# Designing an antibody Fv against a Nocardioides DUF2505 domain-containing protein

This site poses a problem of mixed chemistry. Its helices and loops present prolines and aliphatic side chains interspersed with lysines, so a binder has to cover nonpolar surface while accommodating positive charge. The target is a DUF2505 domain-containing protein from Nocardioides, possibly just one domain of it.

Target sequence: MLWSDDLPSDMMSAMKFHKEIRFTGDLDTVFAMLTDKAFREKVAETAGADTWQVTVEERGDGVQAVVDTSQSTAGFPGPAVKVLGSHFDIHQEEDWTSRTEGTMLVTIPGKPGTVRGTVTLRQDGSEVVQTIDADIKVSIPLVGGKIEKLIGSAVGSVLKTQQSVGADWLAG

Starting Fv: VH: EVQLQQSGAELVRPGASVKLSCTASGFSITDYEMHWVKQRPEQGLEWIGRINTKDGDIRYAPKFQDKATITADTSSNTAYLQLSSLTSEDTAVYYCTRELVGTQFYFDYWGQGTTLTVSS VL: DIQMTQTTSSLSASLGDRVTISCRASQDILDFLNWYQQKPDGTVKLLIYYAKRLESGVPSRFSGSGSGTDYSLTISNLEQEDIATYFCQQAYWYPYTFGGGTKLEIK

A model of the two together, with the target as the first chain:
């Protein structure tokens, strides 16, 4: 740990993140896709992961999806390379308590950085809107906010990939 | 007291190799990335590359990929820059400098520089 | 590679003057921009990091400004010991790159 837990919390602010993505279809069909192991594997592959492991388990009336990926920092900005190393793992948990509401947690094992928030689905005419509302927190003095912005851009990019893969999945 | 003590001036012939050293005191190089920077007479600074001795990651600027070899010896707290197939273009002052692993994105301390002269 | 441009290679000013040295990056570097001073004897010191943060022990007459692609170093109340070459450097993308330098002379 290169920083201390005794730093004041107001020196380590979190960044708010909000993104909506859309899929043509009904809510049950989109939810089934989002909790389908093969779909999540295709998103990981398309987003550039080197390896992936996806588990989907029913929990009462809900579903837990866990996505573990690894990838290289080749082609990443220098600050990301220095924080993440040459390779890094991503651990993502999604806990859906219903077909419309869930929570998400993304961590990078052994590294400073979390994305924590909610994922929701709503029907909007012929489309389903997936909304992600999250806090991105990187506890690195002075530059944590800049790194949080980089993470936000990366999360946004993965969500665009998910939307694209979902469009293909649902069409075919 | 932080110090980066670089080896003395070198006068070498074209085609030879040279190994420059940078010995740290007041800190452990295992906590830092050790970087090398080239400055030719009346020219700007050029980043050569760096070594992270904790995870073994080494990175070079593309221009120096086939010219430079960066190594470190943690037991002597020393970083090294080896330059091969020397030409007059390698005549320069070479600086070592440091960045704290994972948290700093600036060079907070620089060695005094080593002058290398490649004489034809 | 990110090009760092200091359009003024040499600058002449009088004691007590306020001088501004410009640095432009070829793309947004998110304030991962540092300024170094190289004295005539070759000694290099960090002045400003992350565009605006003053390094410990550096006189307060030095300040940094800018964001995105355009950055500046300002020296107020110029003193004799400020005779040096000033380099900007980006730490955002490998390879790290420096501006060409601005040599400051006192007339």
């Amino acid at each position: 740990m290169l920083w201390s837990d005794d730093l004041p919390s107001d020196m380590m602010s979190a960044m708010k993140f909000h993104k909506e993505i859309r899929f043509t279809g009904d809510l049950d069909t989109v939810f089934a896709m989002l909790t389908d192991k093969a779909f999540r594997e295709k998103v990981a592959e398309t987003a550039g992961a080197d390896t992936w492991q996806v588990t989907v388990e029913e929990r009462g009336d809900g579903v837990q999806a866990v996505v573990d990926t690894s990838q290289s920092t080749a082609g990443f900005p220098g600050p990301a390379v220095k924080v993440l190393g040459s390779h890094f793992d991503i651990h993502q948990e999604e806990d859906w308590t219903s077909r419309t509401e869930g929570t998400m947690l993304v961590t990078i094992p052994g590294k400073p950085g979390t994305v924590r928030g909610t994922v929701t689905l709503r029907q909007d005419g012929s489309e389903v809107v997936q909304t992600i509302d999250a806090d991105i927190k990187v506890s690195i003095p002075l530059v944590g906010g800049k790194i949080e912005k980089l993470i936000g851009s990366a999360v946004g990019s993965v969500l665009k990939t998910q939307q694209s893969v979902g469009a293909d999945w649902l069409a075919g | 007291e932080v110090q980066l003590q670089q080896s003395g001036a070198e006068l070498v012939r074209p085609g030879a190799s040279v190994k420059l050293s940078c010995t740290a005191s007041g800190f452990s190089i295992t906590d830092y990335e050790m970087h090398w920077v080239k400055q030719r007479p009346e020219q700007g600074l050029e980043w050569i590359g760096r070594i992270n001795t904790k995870d073994g990651d080494i990175r070079y600027a593309p221009k120096f990929q086939d010219k430079a070899t960066i190594t470190a010896d943690t037991s002597s707290n020393t970083a090294y820059l080896q330059l091969s197939s020397l030409t007059s273009e390698d005549t320069a002052v070479y600086y070592c400098t440091r960045e704290l692993v994972g948290t700093q994105f600036y060079f907070d301390y620089w060695g005094q520089g080593t002058t290398l002269t490649v004489s034809s | 590679d990110i090009q760092m441009t200091q359009t003024t290679s040499s600058l002449s000013a009088s004691l007590g003057d306020r001088v501004t040295i410009s640095c432009r990056a070829s793309q947004d570097i998110l304030d991962f921009l540092n300024w170094y001073q190289q004295k005539p004897d070759g000694t290099v010191k960090l002045l400003i990091y992350y565009a605006k943060r003053l390094e410990s022990g550096v006189p307060s007459r030095f300040s940094g400004s800018g964001s995105g692609t355009d950055y500046s170093l300002t020296i107020s109340n110029l003193e004799q010991e400020d005779i040096a070459t000033y380099f900007c450097q980006q730490a955002y993308w490998y390879p790290y790159t420096f501006g060409g330098g601005t040599k400051l002379e006192i007339k």

The structures and binding effects described here, however plausible, are computed rather than measured. Numbering is sequential along each chain. Binder residues are marked HC (heavy chain) or LC (light chain), and unmarked residues belong to the target.

At the start, HC E33 and HC E99 form salt bridges with K82, while LC D31 pairs with K146. HC F105 and LC F32 cover P79 and V143, and CDR-L3 lies along G75 to V81. Each candidate is built on and compared with the incumbent, the best design so far.

## HC E99M/HC F105V/LC Y94N

With HC E99M/HC F105V/LC Y94N, predicted affinity decreases sharply. The candidate has no reliable modelled pose, so its contacts are unknown. It gives up an acid facing K82, a ring against P79 and V143, and another against G78 and V81. Any of these losses could matter.

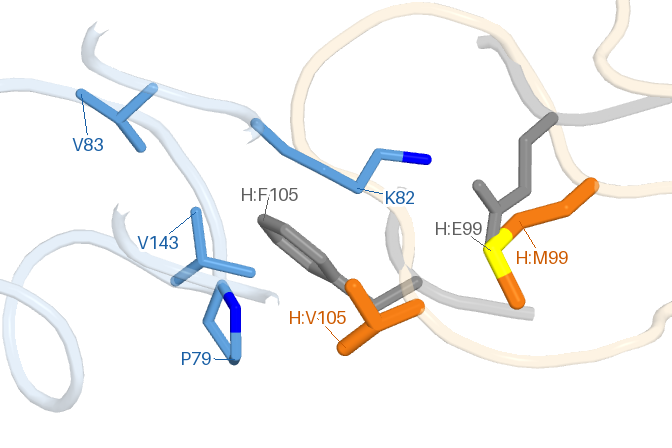
HC F105V and HC E99M near P79, K82, V83 and V143, with old side chains gray, new ones orange and target residues blue. Here and below, any dashes link polar atoms that lie close in one sampled model; the description keeps to bonds found in a majority of the models.

## LC Y49G/LC Y92V/LC W93F

LC Y49G/LC Y92V/LC W93F is expected to reduce affinity greatly. The complex cannot be placed with confidence. LC Y49 only grazes L142, whereas LC Y92 and LC W93 together cover G75 to P79, which smaller side chains may leave exposed.

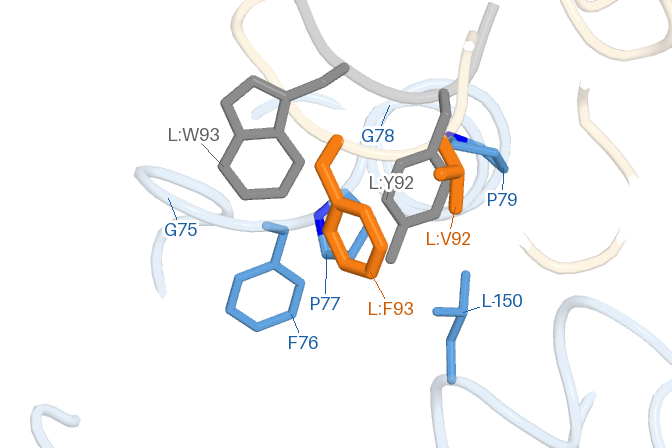
LC Y92V and LC W93F beside G75 to P79 and L150.

## HC E99N/HC V101L/LC R53Y

For HC E99N/HC V101L/LC R53Y, predicted affinity decreases. No dependable pose emerges. Neutral asparagine cannot keep the salt bridge to K82, a plausible cost, but the changes at HC V101, near L2, and LC R53, against L142, may contribute.

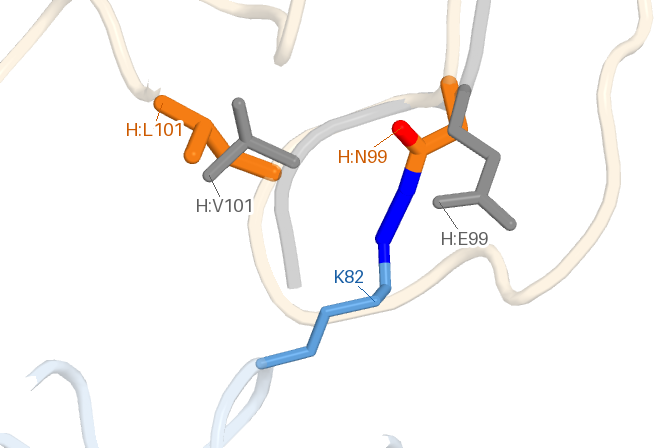
HC E99N and HC V101L with K82.

## LC Y92W

LC Y92W leaves predicted affinity about the same, and the incumbent stays. Like tyrosine, tryptophan rests on P77, P79 and L150 and makes a backbone hydrogen bond with G78. The larger ring apparently fits without adding much.

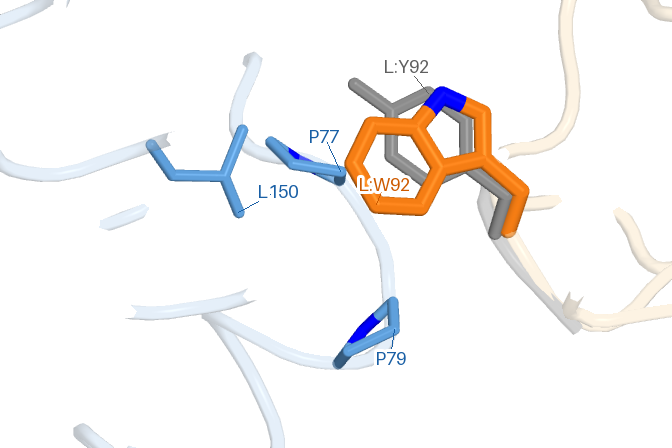
LC Y92W with P77, P79 and L150.

## LC A91Y

LC A91Y is expected to enhance affinity and is carried forward. Alanine in this CDR-L3 position hardly reaches P79, while tyrosine packs against it, taking over from LC Y92. Aromatic rings suit proline's nonpolar face, which probably explains some of the gain. HC D57 also gains packing with S86, HC E99 with K82, and LC Y49 with L142.

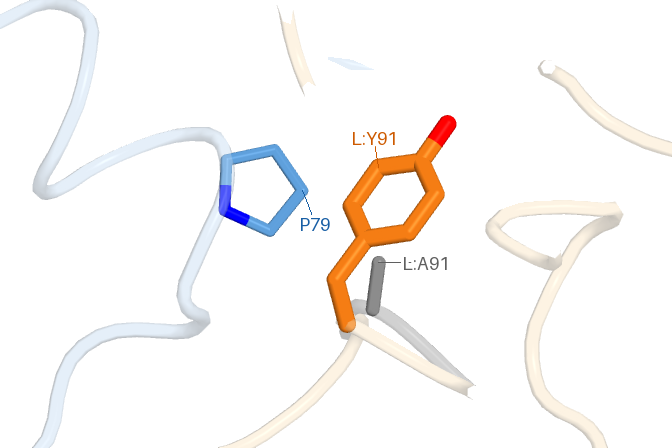
LC A91Y with P79.

## HC E99N/LC R53H/LC Y92D

Predicted affinity for HC E99N/LC R53H/LC Y92D decreases steeply. The pose is too uncertain to read. Besides altering a contact with L142, this candidate removes an acid from K82 and puts one beside nonpolar P77, where shedding water is likely to be costly.

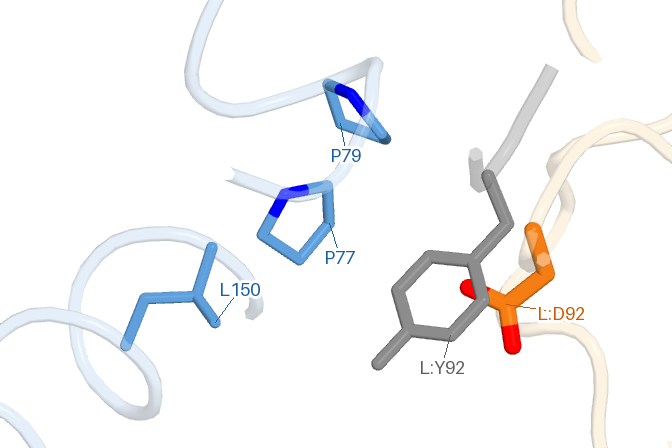
LC Y92D with P77, P79 and L150.

## LC D31Y

On its own, LC D31Y is expected to reduce affinity greatly. The model no longer settles on a credible pose. This CDR-L1 aspartate pairs with K146, and tyrosine offers bulk without charge, suggesting that the salt bridge matters, that the ring fits poorly, or both.

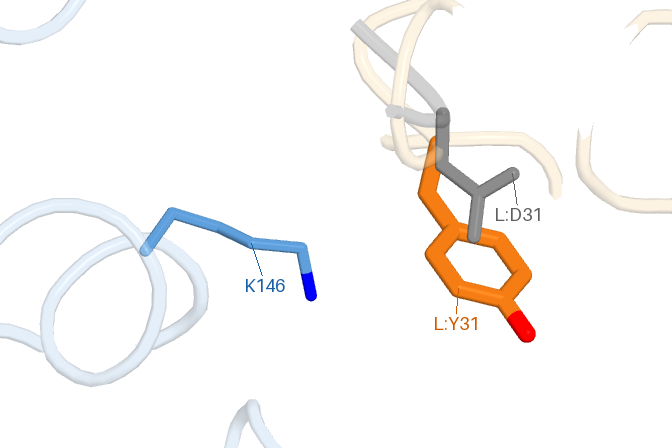
LC D31Y with K146.

## HC S28T/LC R53H/LC Y91S

With HC S28T/LC R53H/LC Y91S, predicted affinity decreases. LC S91 scarcely meets P79, and LC H53 only brushes L142. HC position 28 stays clear of the target. LC Y92 returns to P79, but hydrogen bonds to K82 and S86 disappear. The result is consistent with a preference for bulk at LC position 91.

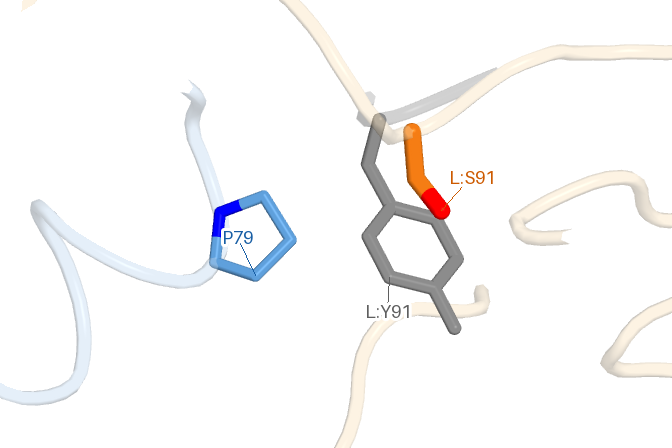
LC Y91S with P79.

## HC D57T/HC F105L/LC Y92M

HC D57T/HC F105L/LC Y92M is expected to reduce affinity. HC T57 keeps its contact with S86, and LC M92 reaches P77, P79 and L150. However, HC L105 loses V143, and the neighbouring HC Q104 loses its backbone hydrogen bond to K82. A looser CDR-H3 may be responsible.

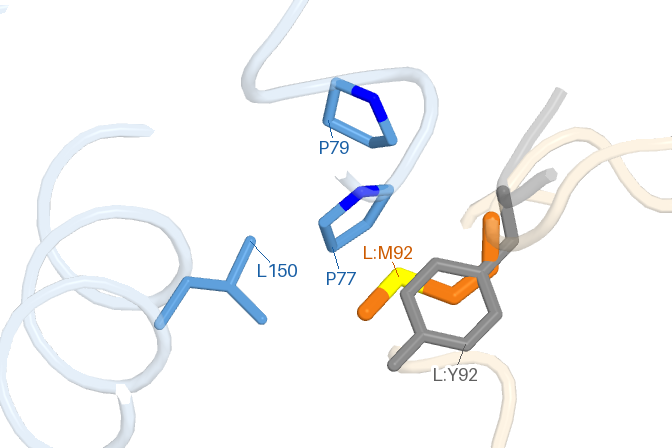
LC Y92M with P77, P79 and L150.

## HC E99D/LC Y91F/LC Y94Q

Under HC E99D/LC Y91F/LC Y94Q, predicted affinity decreases markedly. HC D99 retains the salt bridge to K82, though not the packing, and LC F91 shifts from P79 to K82. LC Q94 makes no lasting contact where tyrosine covers G78 and V81. That uncovered patch is a likely cost, but it is not tested separately.

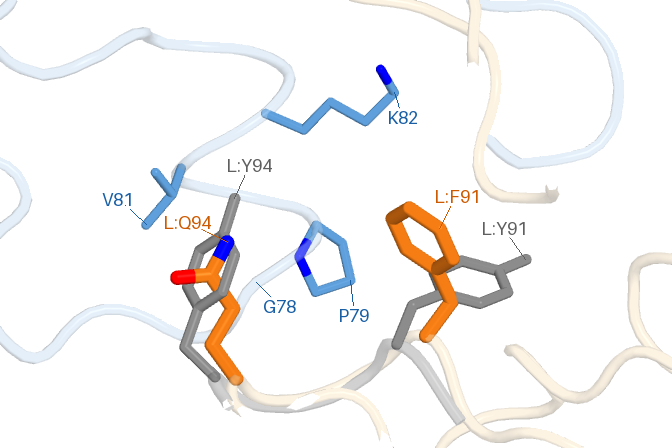
LC Y91F and LC Y94Q with G78, P79, V81 and K82.

## HC E33Q/HC R59Y/HC Q104Y

The combination HC E33Q/HC R59Y/HC Q104Y is expected to reduce affinity severely. It yields no trustworthy pose. In the incumbent, HC E33 lightly touches K82, HC R59 hydrogen-bonds to T73 and lies against V81, and HC Q104 makes a backbone hydrogen bond to K82. Lost charges or crowding by the new rings could disturb this arrangement.

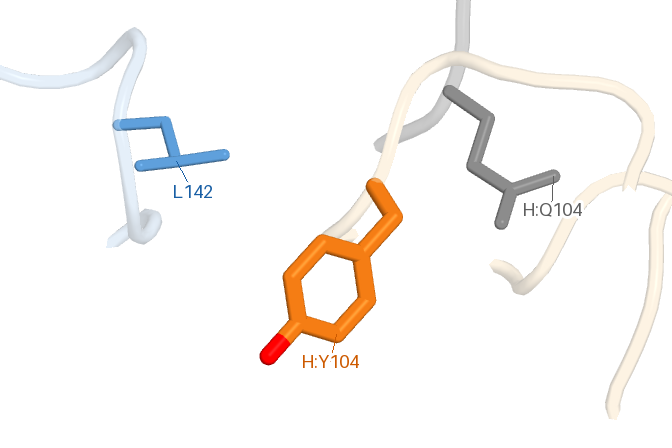
HC Q104Y with L142.

## HC S28T/LC Y91A/LC Y92F

For HC S28T/LC Y91A/LC Y92F, predicted affinity decreases. HC T28 makes no stable contact, and LC F92 covers P77, P79 and L150. The restored LC A91 falls short of P79, while contacts with S86 vanish. Undoing the earlier gain is the simplest explanation.

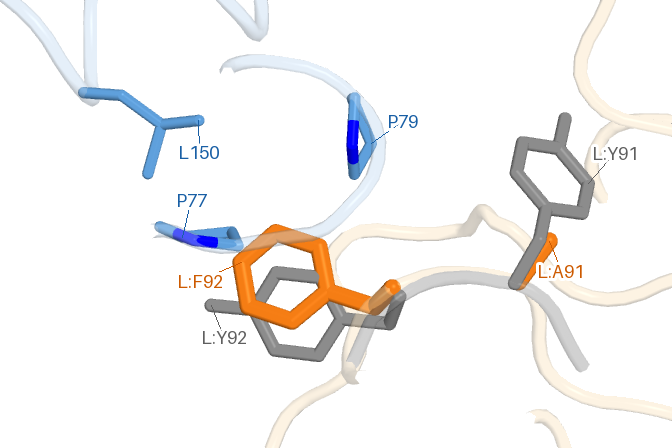
LC Y92F and LC Y91A with P77, P79 and L150.

## HC E33Q/LC D31T/LC F32L

HC E33Q/LC D31T/LC F32L is expected to reduce affinity. HC Q33 packs against K82, but LC T31 loses the K146 salt bridge, and LC L32 keeps P79 while releasing V143 and K146. Leaving K146 without its acid or its neighbouring ring probably outweighs new CDR-H3 packing on I140 and V83.

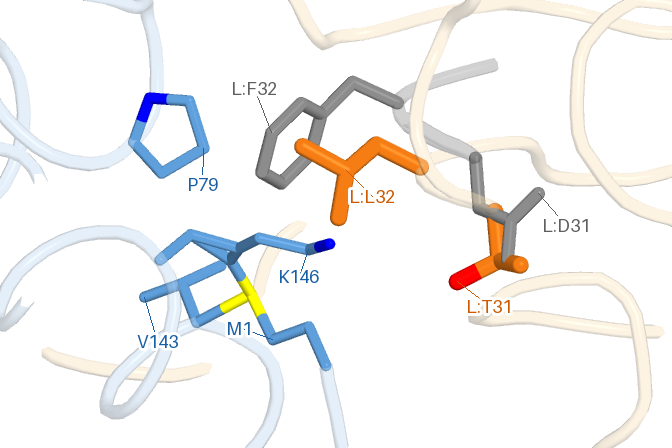
LC F32L and LC D31T with M1, P79, V143 and K146.

## HC E99D/HC F105M/LC Y92L

With HC E99D/HC F105M/LC Y92L, predicted affinity increases, and this candidate becomes the incumbent. HC D99 preserves the K82 salt bridge, so aspartate is tolerated here. Flexible HC M105 keeps P79, K82 and V143, the last of which leucine misses. LC L92 retains the G78 backbone bond and trades P77 for P79 and L150, while LC Y91 leaves P79. HC T103 also reaches I140. Better nonpolar fit may explain the gain, though no single change can be credited.

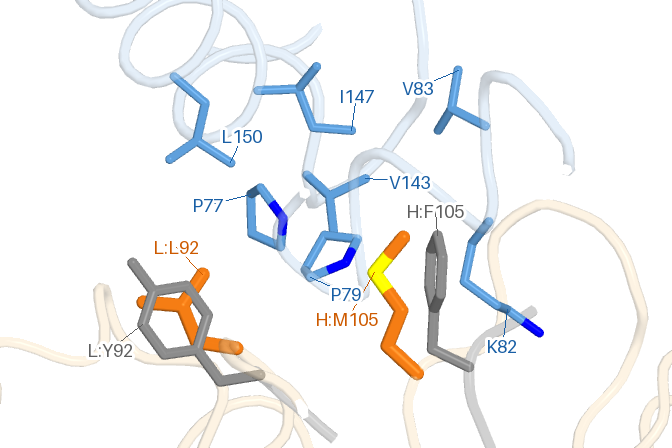
HC F105M and LC Y92L with P77, P79, K82, V83, V143, I147 and L150.

## HC V101I/LC D31E/LC Y50I

HC V101I/LC D31E/LC Y50I is expected to enhance affinity, and all its changes are kept. LC E31 maintains the K146 salt bridge with a longer side chain. In CDR-L2, LC I50 packs on K146 in place of tyrosine's contacts with L142 and V143. HC I101, like valine, just skims K82. A snugger setting for K146 is possible, but the contacts do not clearly explain the improvement.

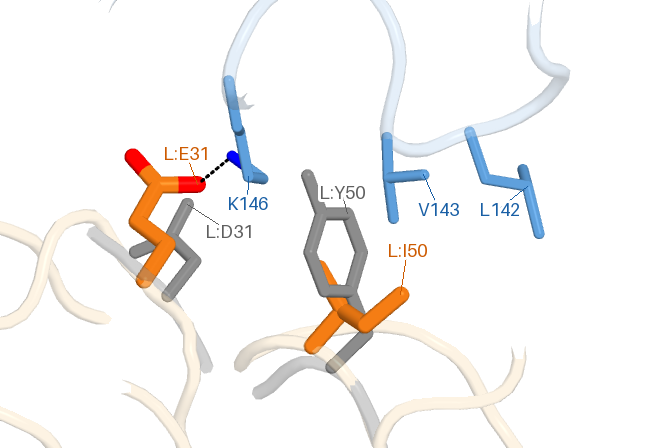
LC Y50I and LC D31E with L142, V143 and K146.

## The final design and what the site favors

The best design combines HC E99D/HC V101I/HC F105M with LC D31E/LC Y50I/LC A91Y/LC Y92L. Its modelled interface is confident, and its predicted affinity is far higher than that of the starting Fv.

Final Fv: VH: EVQLQQSGAELVRPGASVKLSCTASGFSITDYEMHWVKQRPEQGLEWIGRINTKDGDIRYAPKFQDKATITADTSSNTAYLQLSSLTSEDTAVYYCTRDLIGTQMYFDYWGQGTTLTVSS VL: DIQMTQTTSSLSASLGDRVTISCRASQDILEFLNWYQQKPDGTVKLLIYIAKRLESGVPSRFSGSGSGTDYSLTISNLEQEDIATYFCQQYLWYPYTFGGGTKLEIK

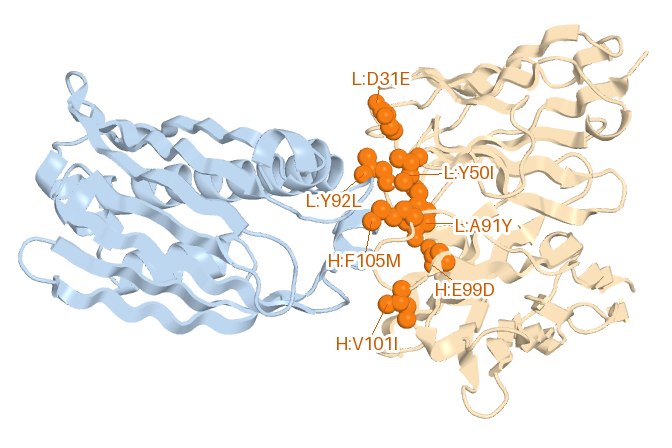
The final complex, with the target pale blue, the binder pale orange and side chains that differ from the start as orange spheres.

The predictions favor acidic partners for the lysines: HC positions 33 and 99 for K82, and LC position 31 for K146. Aspartate and glutamate both serve at HC 99 and LC 31. Every candidate that neutralizes one of these acids fares worse, although only LC D31Y tests this alone.

Around P79 and V143, the models favor substantial nonpolar side chains: tyrosine at LC 91, which finally rests on K82, phenylalanine at LC 32, and methionine or phenylalanine at HC 105. LC 92 accepts leucine or a large aromatic while its backbone bonds to G78. LC W93 and LC Y94 cover the stretch from F76 to V81 and appear worth keeping, though they are changed only in combinations. The predictions argue against removing the acids, shrinking LC 91, or placing charge or small polar side chains against the nonpolar patch.